# Substitutions in a minibinder against Dnd system-associated protein 4

The target was Dnd system-associated protein 4 from Cytophagales, possibly a single domain of it, and the binder was a helical design of 92 residues.

Target sequence: MKNLRIYIDKDKHETYEKLVKRGSENPDHYPFQTMKDLFMLAACMGQKYNAFEEITASKDIFSSDVFEEKVDVPVLIAIAFAKEKNLLNLLNNRKVLDIAQGYANGGIVYVVEEIVNNPGKPLDNLVEMVLMD

Starting binder: MDSSYAELREEARPFKAFLRRLLRSDVERITTEDYEEFEERSEEFVEAILSLDEEEAEEIVDEVLVDIQVYRIIHKAYSGDGDDDDRDRRRR

This is the structural model for those sequences.
């Protein structure tokens, strides 16, 4: 999955910039190291809560080249498979990413609600999501 | 129906238990072995989803993908690039 761009809605860009701190020495408060990490969580949250929102005013935030083939790409394909129910469409990388972008657009509010709006440190809130699920 | 789907549903519980053990064992000290096991189990789990019927896949995806992402984020937050040696070089 190479040479493609990842888009979010422009009005969500400030949220990404606020939450993502590359190389932070304080993971308790800034667990998201890259834009891709936040995007992947938002896409999975969107899928989980069936929250798909079409992007209307797009903003380019990173290249598909940053996706890790062993872990990121299989997750993206699984999301697309669960939504489209057609294996042939999964050969189209742009369509796989468009699906993920729609789920990330709808899912980012759940990330903010669970991680930022809950009391406590963001990292502790992430741990609680796993332990409580 | 009883093979792939049932197997994945049964694997979801031990996979979550595995993640819980890692999170309880001091996430600042995640070992290379723990990370490699996580990568292998996650990759196998997700690839097996693609072998399911679409209805079955939807049920499993709902349960698992968020947990995978949370663990990856936590691990990356403490590992960084893995070059940080806190024990002996606290002064720089």
């Amino acid at each position: 999955m190479k040479n493609l761009r990842i888009y979010i809605d422009k009005d969500k860009h400030e949220t990404y910039e606020k939450l993502v701190k590359r190389g932070s020495e304080n993971p308790d408060h800034y667990p998201f190291q890259t834009m891709k990490d936040l995007f992947m969580l938002a896409a999975c949250m969107g899928q989980k809560y069936n929250a798909f929102e079409e992007i209307t005013a797009s903003k380019d935030i990173f290249s598909s080249d940053v996706f890790e083939e062993k872990v990121d790409v299989p997750v993206l394909i699984a999301i697309a498979f669960a939504k489209e129910k057609n294996l042939l469409n999964l050969l189209n990388n742009r369509k796989v990413l468009d699906i993920a972008q729609g789920y990330a657009n709808g899912g980012i509010v759940y990330v903010v609600e669970e991680i930022v709006n809950n009391p406590g440190k963001p990292l502790d809130n992430l741990v609680e999501m796993v332990l409580m699920d | 129906m009883d093979s792939s789907y049932a197997e994945l549903r049964e694997e979801a519980r031990p996979f979550k238990a595995f993640l819980r053990r890692l999170l309880r064992s001091d996430v600042e000290r995640i070992t290379t072995e723990d990370y490699e096991e996580f990568e292998e189990r996650s990759e196998e789990f997700v690839e097996a989803i693609l072998s399911l019927d679409e209805e079955e896949a939807e049920e499993i995806v709902d349960e698992v993908l968020v947990d995978i992402q949370v663990y990856r984020i936590i691990h990356k937050a403490y590992s960084g690039d893995g070059d940080d040696d806190d024990r002996d070089r606290r002064r720089r």

The site was mostly helical, combining hydrophobic target residues such as L41, C44, V75, F81 and V130 with polar ones such as Q47, E68 and D133. The binder's third helix lay across it, flanked by contacts from helices 1 and 2.

Every structure and outcome here came from prediction, and no binding was measured. Each mutant was made from, and compared with, the working design, meaning the best one up to that point.

## R20K

The R20K mutant was expected to be a stronger binder and became the working design. In helix 1, arginine had rested against target L131. Lysine kept that contact, reached V130 and hydrogen-bonded to the backbone of D133. Its slimmer tip probably fitted the target's C-terminus better while preserving the positive charge.

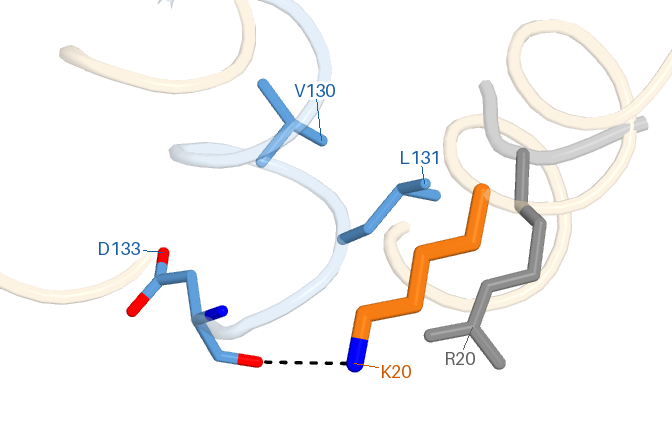
R20K beside target V130, L131 and D133, with the old side chain gray, the new one orange and the target's residues blue. In every panel, a dashed line is a polar contact in that particular model; only those that persist from model to model count as bonds in the text.

## E40D, V61L, D62T and D84E

Together, these substitutions gave a predicted stronger binder, and all were carried forward. In helix 2, D40 formed a salt bridge to target K70 that glutamate had not. In helix 3, L61 kept valine's contact with target A78 but left Q47, while T62 retained the hydrogen bond to Q47 and also met K48. Position 84 made no lasting contact either way. The salt bridge may have helped, but no substitution could be credited alone.

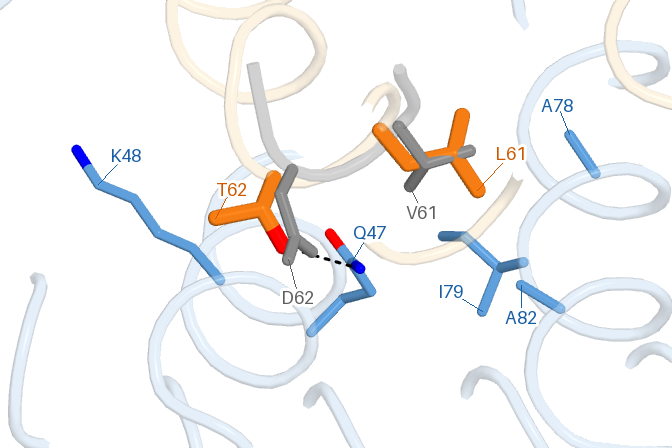
V61L and D62T with target Q47, K48, A78, I79 and A82.

## D85R

D85R left predicted binding about the same and was not kept. The aspartate, in helix 4, had touched target T34, whereas arginine found no regular partner. That contact apparently mattered little.

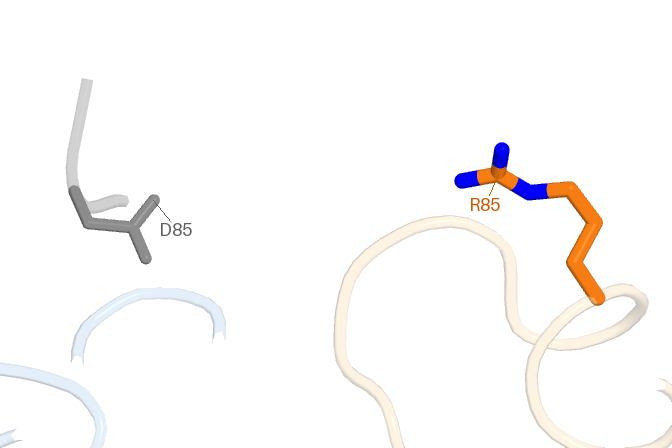
D85R, with the old binder overlaid on the new pose and no target residue near enough to draw.

## L61E

A weaker binder was expected from L61E, so leucine stayed. Glutamate lost the contact with target A78, and binder E39 also came away from target K70 and V71. A carboxylate, which is costly to strip of water, probably suited this nonpolar spot poorly.

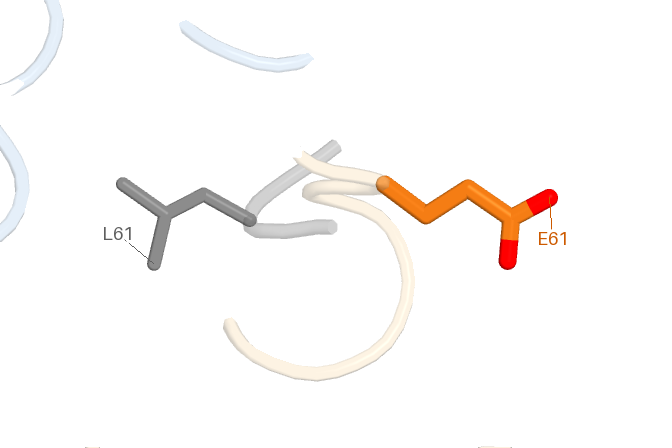
L61E, with the old binder overlaid on the new pose and no target residue within drawing range.

## D83A

The D83A mutant was predicted to bind much as before and was set aside. Neither side chain at this loop position engaged the target consistently, so removing the charge had little to affect.

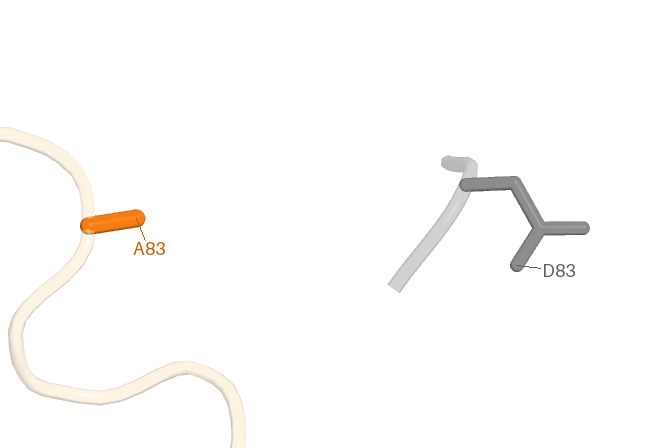
D83A, with the old binder overlaid on the new pose and no target residue close enough to show.

## D67P

With D67P, the design was expected to be a stronger binder, and it became the new working design. The aspartate in helix 3 had touched target V130 and D133, bringing two negative charges together. Proline kept only the V130 contact. Elsewhere, binder L50 gained target A78 and binder Y78 regained target P27. Proline often disrupts helices, but relief of the repulsion plausibly outweighed any such cost.

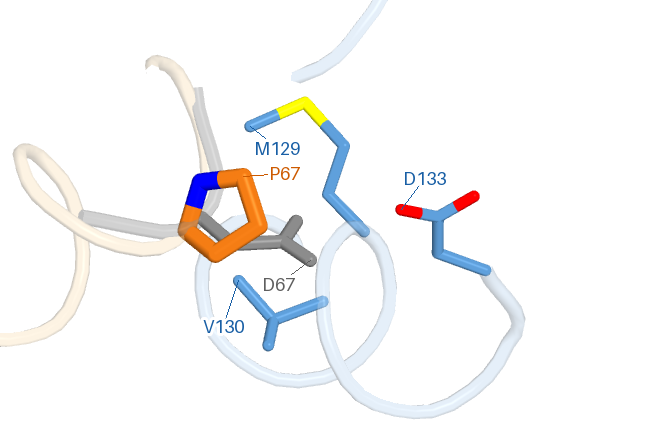
D67P near target M129, V130 and D133.

## D85R on the proline-containing design

Tried on this background, D85R again made no real difference to predicted binding and was dropped. Aspartate now had no persistent partner, and arginine only grazed target E25, apparently too loosely to benefit from the opposite charge.

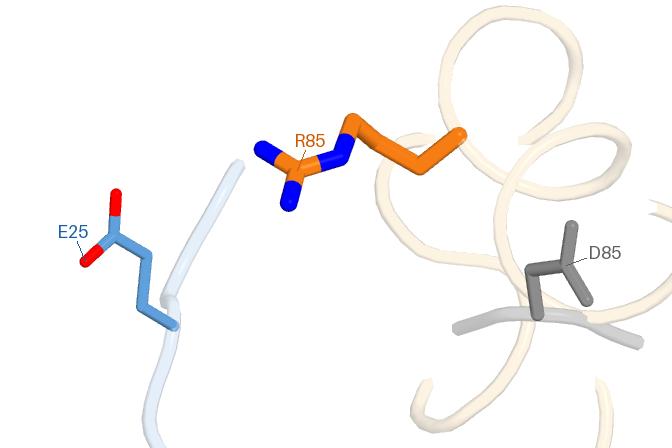
D85R near target E25, with the old binder overlaid on the new pose.

## D81A

Predicted binding was essentially unchanged by D81A, which was not adopted. Alanine touched target Q33 where the loop aspartate had been free, but a methyl group against a polar side chain probably offered little.

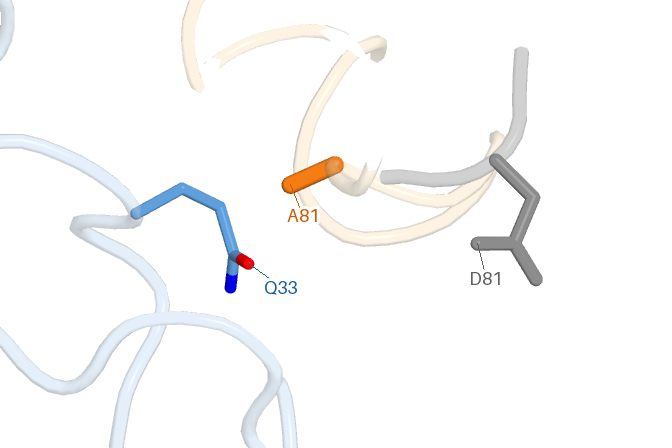
D81A beside target Q33, with the old binder overlaid on the new pose.

## L23R, R24M, F38M and E58R

This combination was expected to be a much weaker binder and was discarded. In helix 1, L23 had met target V130, whereas R23 shifted to L131, which M24 no longer reached. In helix 2, M38 lost phenylalanine's contact with target V71. R58 preserved the backbone hydrogen bond to target Q47.

Binder K20 also lost V130 and its hydrogen bond to D133, and the salt bridge from binder D40 disappeared. Both flanking helices seemed to have loosened, though the blame could not be assigned to one substitution.

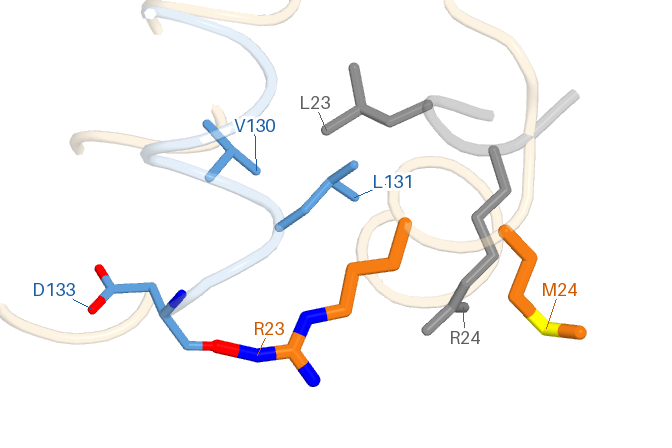
L23R and R24M with target V130, L131 and D133, the old binder overlaid on the new pose.

## E54P

E54P was predicted to be neither a stronger nor a weaker binder, and glutamate was retained. Proline still met target F81 and A82 but gave up K85, suggesting that this contact was dispensable. The position lay near the start of helix 3, where proline is usually tolerated.

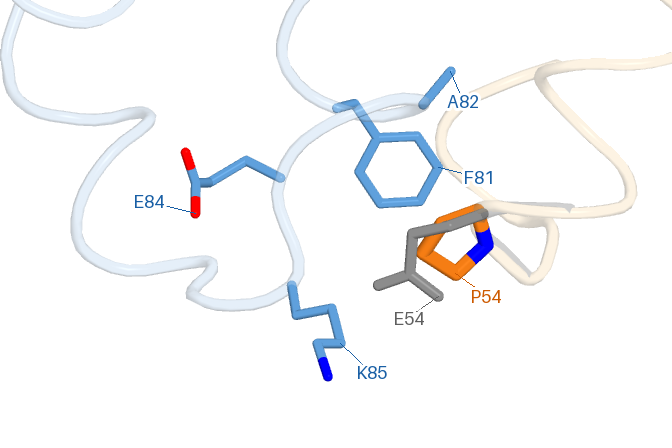
E54P with target F81, A82, E84 and K85.

## L61F

Phenylalanine in place of L61 produced what was expected to be a far weaker binder, and it was rejected. The ring still touched target A78, but binder E58 and T62 both lost their hydrogen bonds to target Q47. Its bulk may have displaced this stretch of helix. Taken with L61E, this suggested that both size and nonpolar character mattered here.

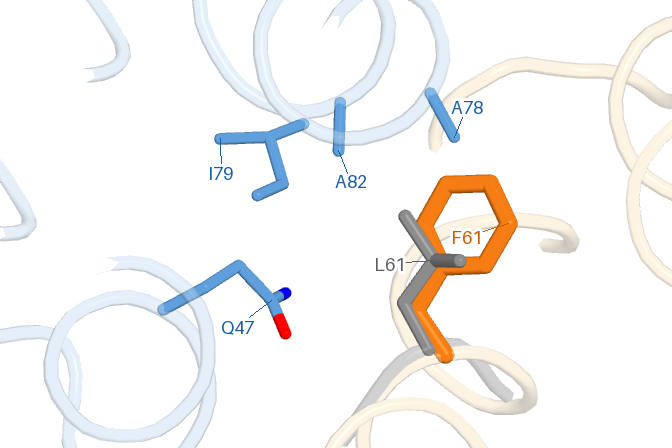
L61F among target Q47, A78, I79 and A82.

## Y35I, E43Q, L52F and P67S

Predicted binding was much weaker for this mutant, so the working design stood. In helix 2, I35 lost tyrosine's faint contacts with target E68 and V71, while Q43 stayed against target K70 without glutamate's complementary charge. F52 in the loop skimmed target F81 as leucine had. S67 kept proline's contact with target V130, although binder K20 lost its own. These modest changes did not explain so large a drop.

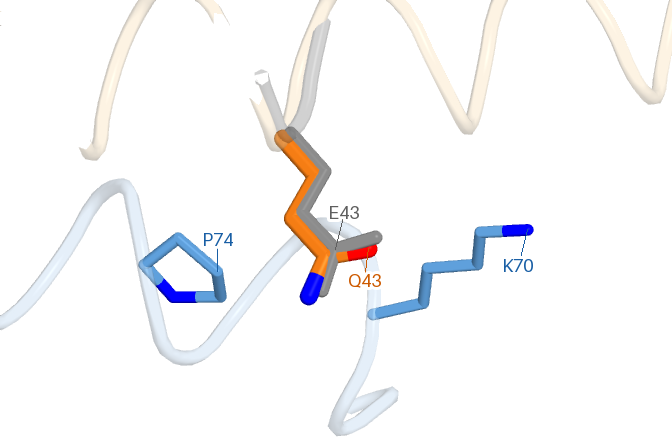
E43Q next to target K70 and P74.

## R91Q

No appreciable change in binding was predicted for R91Q, and it was left out. Neither residue at this tail position held on to the target. Elsewhere, binder K76 gained a salt bridge to target E68 and binder I74 lost target V127, with no evident net effect.

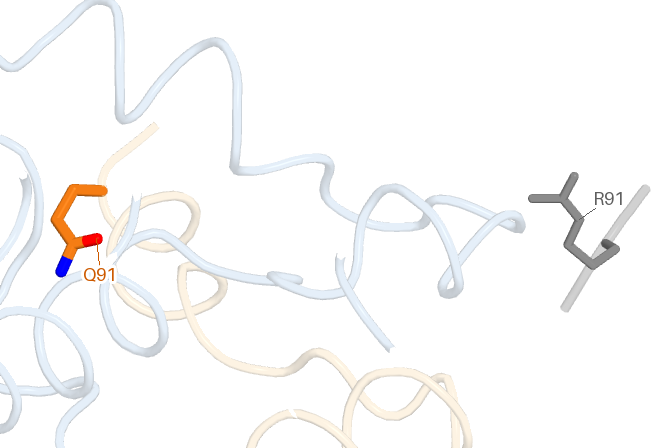
R91Q, with the old binder overlaid on the new pose and no target residue near enough to appear.

## E47F, L65Y, Q69A and R90L

A much weaker binder was expected from this set, and it was not carried forward. In helix 2, F47 lay against target P74 and I77, where glutamate had only brushed P74. In helix 3, Y65 kept target C44 but traded leucine's V75 and I79 contacts for Q47. A69 kept target L41 while losing M40 and C44. Position 90 stayed clear of the target. Poorer packing in the middle of helix 3 was a likely cause, though the substitutions were confounded.

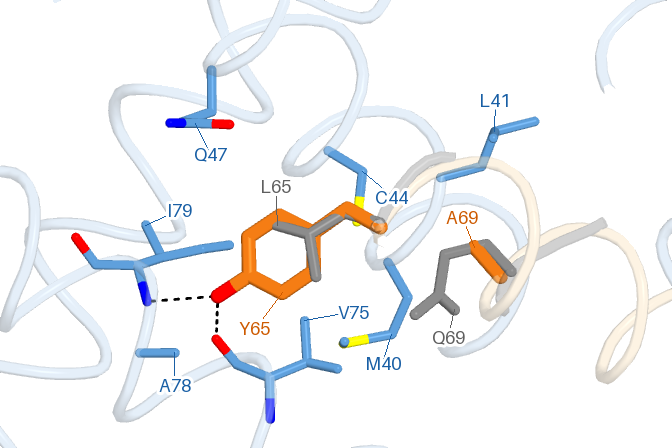
L65Y and Q69A with target M40, L41, C44, Q47, V75, A78 and I79.

## L65Y

On its own, L65Y was also expected to be a far weaker binder and was rejected. Here tyrosine kept leucine's contacts with target C44, V75 and I79 and added A78. However, both hydrogen bonds to target Q47 vanished, as with L61F, and binder I74 lost target V127. The larger ring probably kept the helix from seating properly, which could account for much of the preceding result.

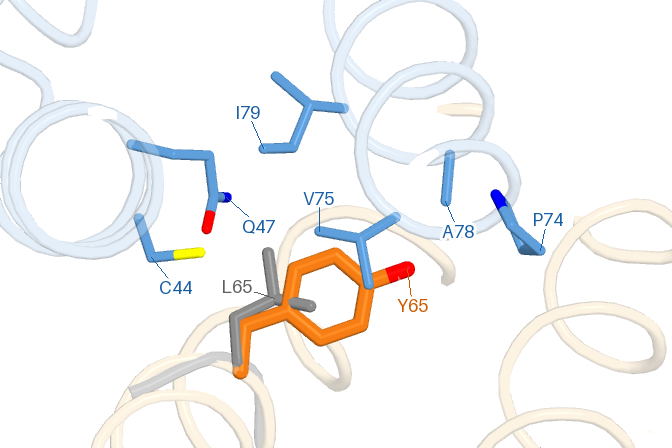
L65Y surrounded by target C44, Q47, P74, V75, A78 and I79.

## E47F

E47F alone was predicted to bind about as well as the working design and was not retained. Phenylalanine made fuller contact with target P74 than glutamate had, to no evident benefit. It was therefore unlikely to have driven the combined mutant's decline.

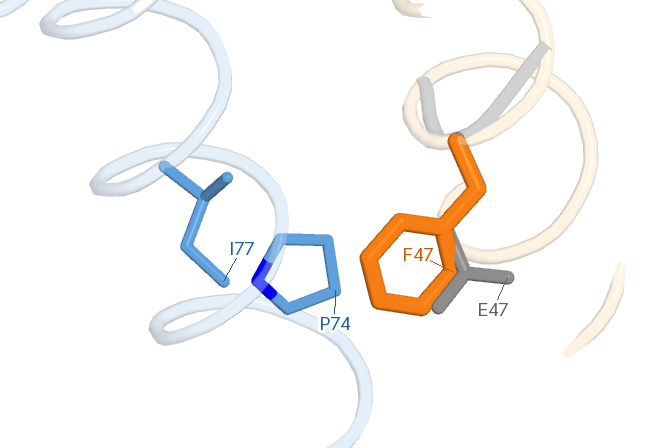
E47F beside target P74 and I77.

## E58L

The E58L mutant was expected to be a weaker binder, so glutamate remained. Leucine rested against target Q47, but the backbone hydrogen bond to that residue was gone. Binder L50 also lost target A78, and binder Y78 lost its hydrogen bond to target D28. Since both glutamate and arginine had supported the Q47 bond, a branched, nonpolar side chain may have shifted the helix.

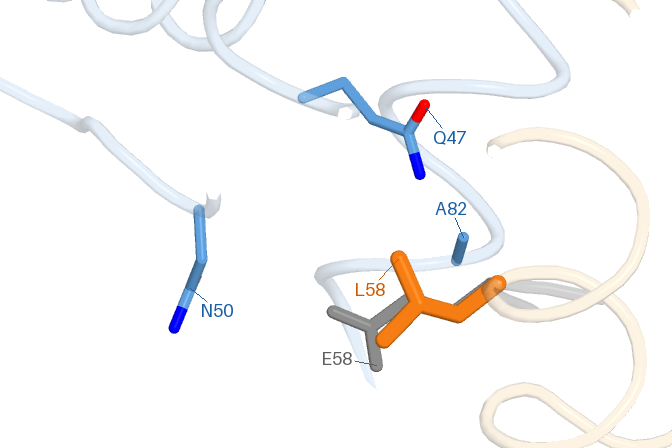
E58L near target Q47, N50 and A82.

## What the predictions favored

The best design overall carried R20K, E40D, V61L, D62T, D67P and D84E. It was expected to be a much stronger binder than the starting design, and its interface was modelled with confidence.

Final binder: MDSSYAELREEARPFKAFLKRLLRSDVERITTEDYEEFEDRSEEFVEAILSLDEEEAEEILTEVLVPIQVYRIIHKAYSGDGDEDDRDRRRR

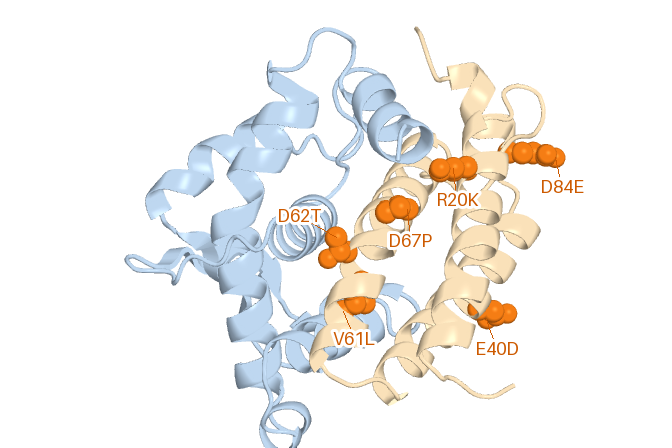
The whole final complex, with the target pale blue, the binder pale orange and side chains that differ from the start as orange spheres.

Helix 3 carried most of the interface. The predictions favored leucine at binder positions 61 and 65, facing target A78 and the C44, V75 and I79 patch respectively. Binder V66, V70, I73 and I74 extended the nonpolar face, while R72 and K76 formed salt bridges to acidic target residues, though none of these was varied.

Around that core, the predictions favored lysine at binder position 20 and uncharged proline at 67, both near the target's C-terminus. Binder E58 and T62 supplied hydrogen bonds to target Q47, and binder D40 paired with target K70, although T62 and D40 were never tested separately. Individual changes at binder positions 47, 54, 81, 83, 85 and 91 made little difference.

The things to avoid, by these predictions, were aromatic bulk at binder positions 61 and 65, negative charge at 61 or 67, and leucine at 58.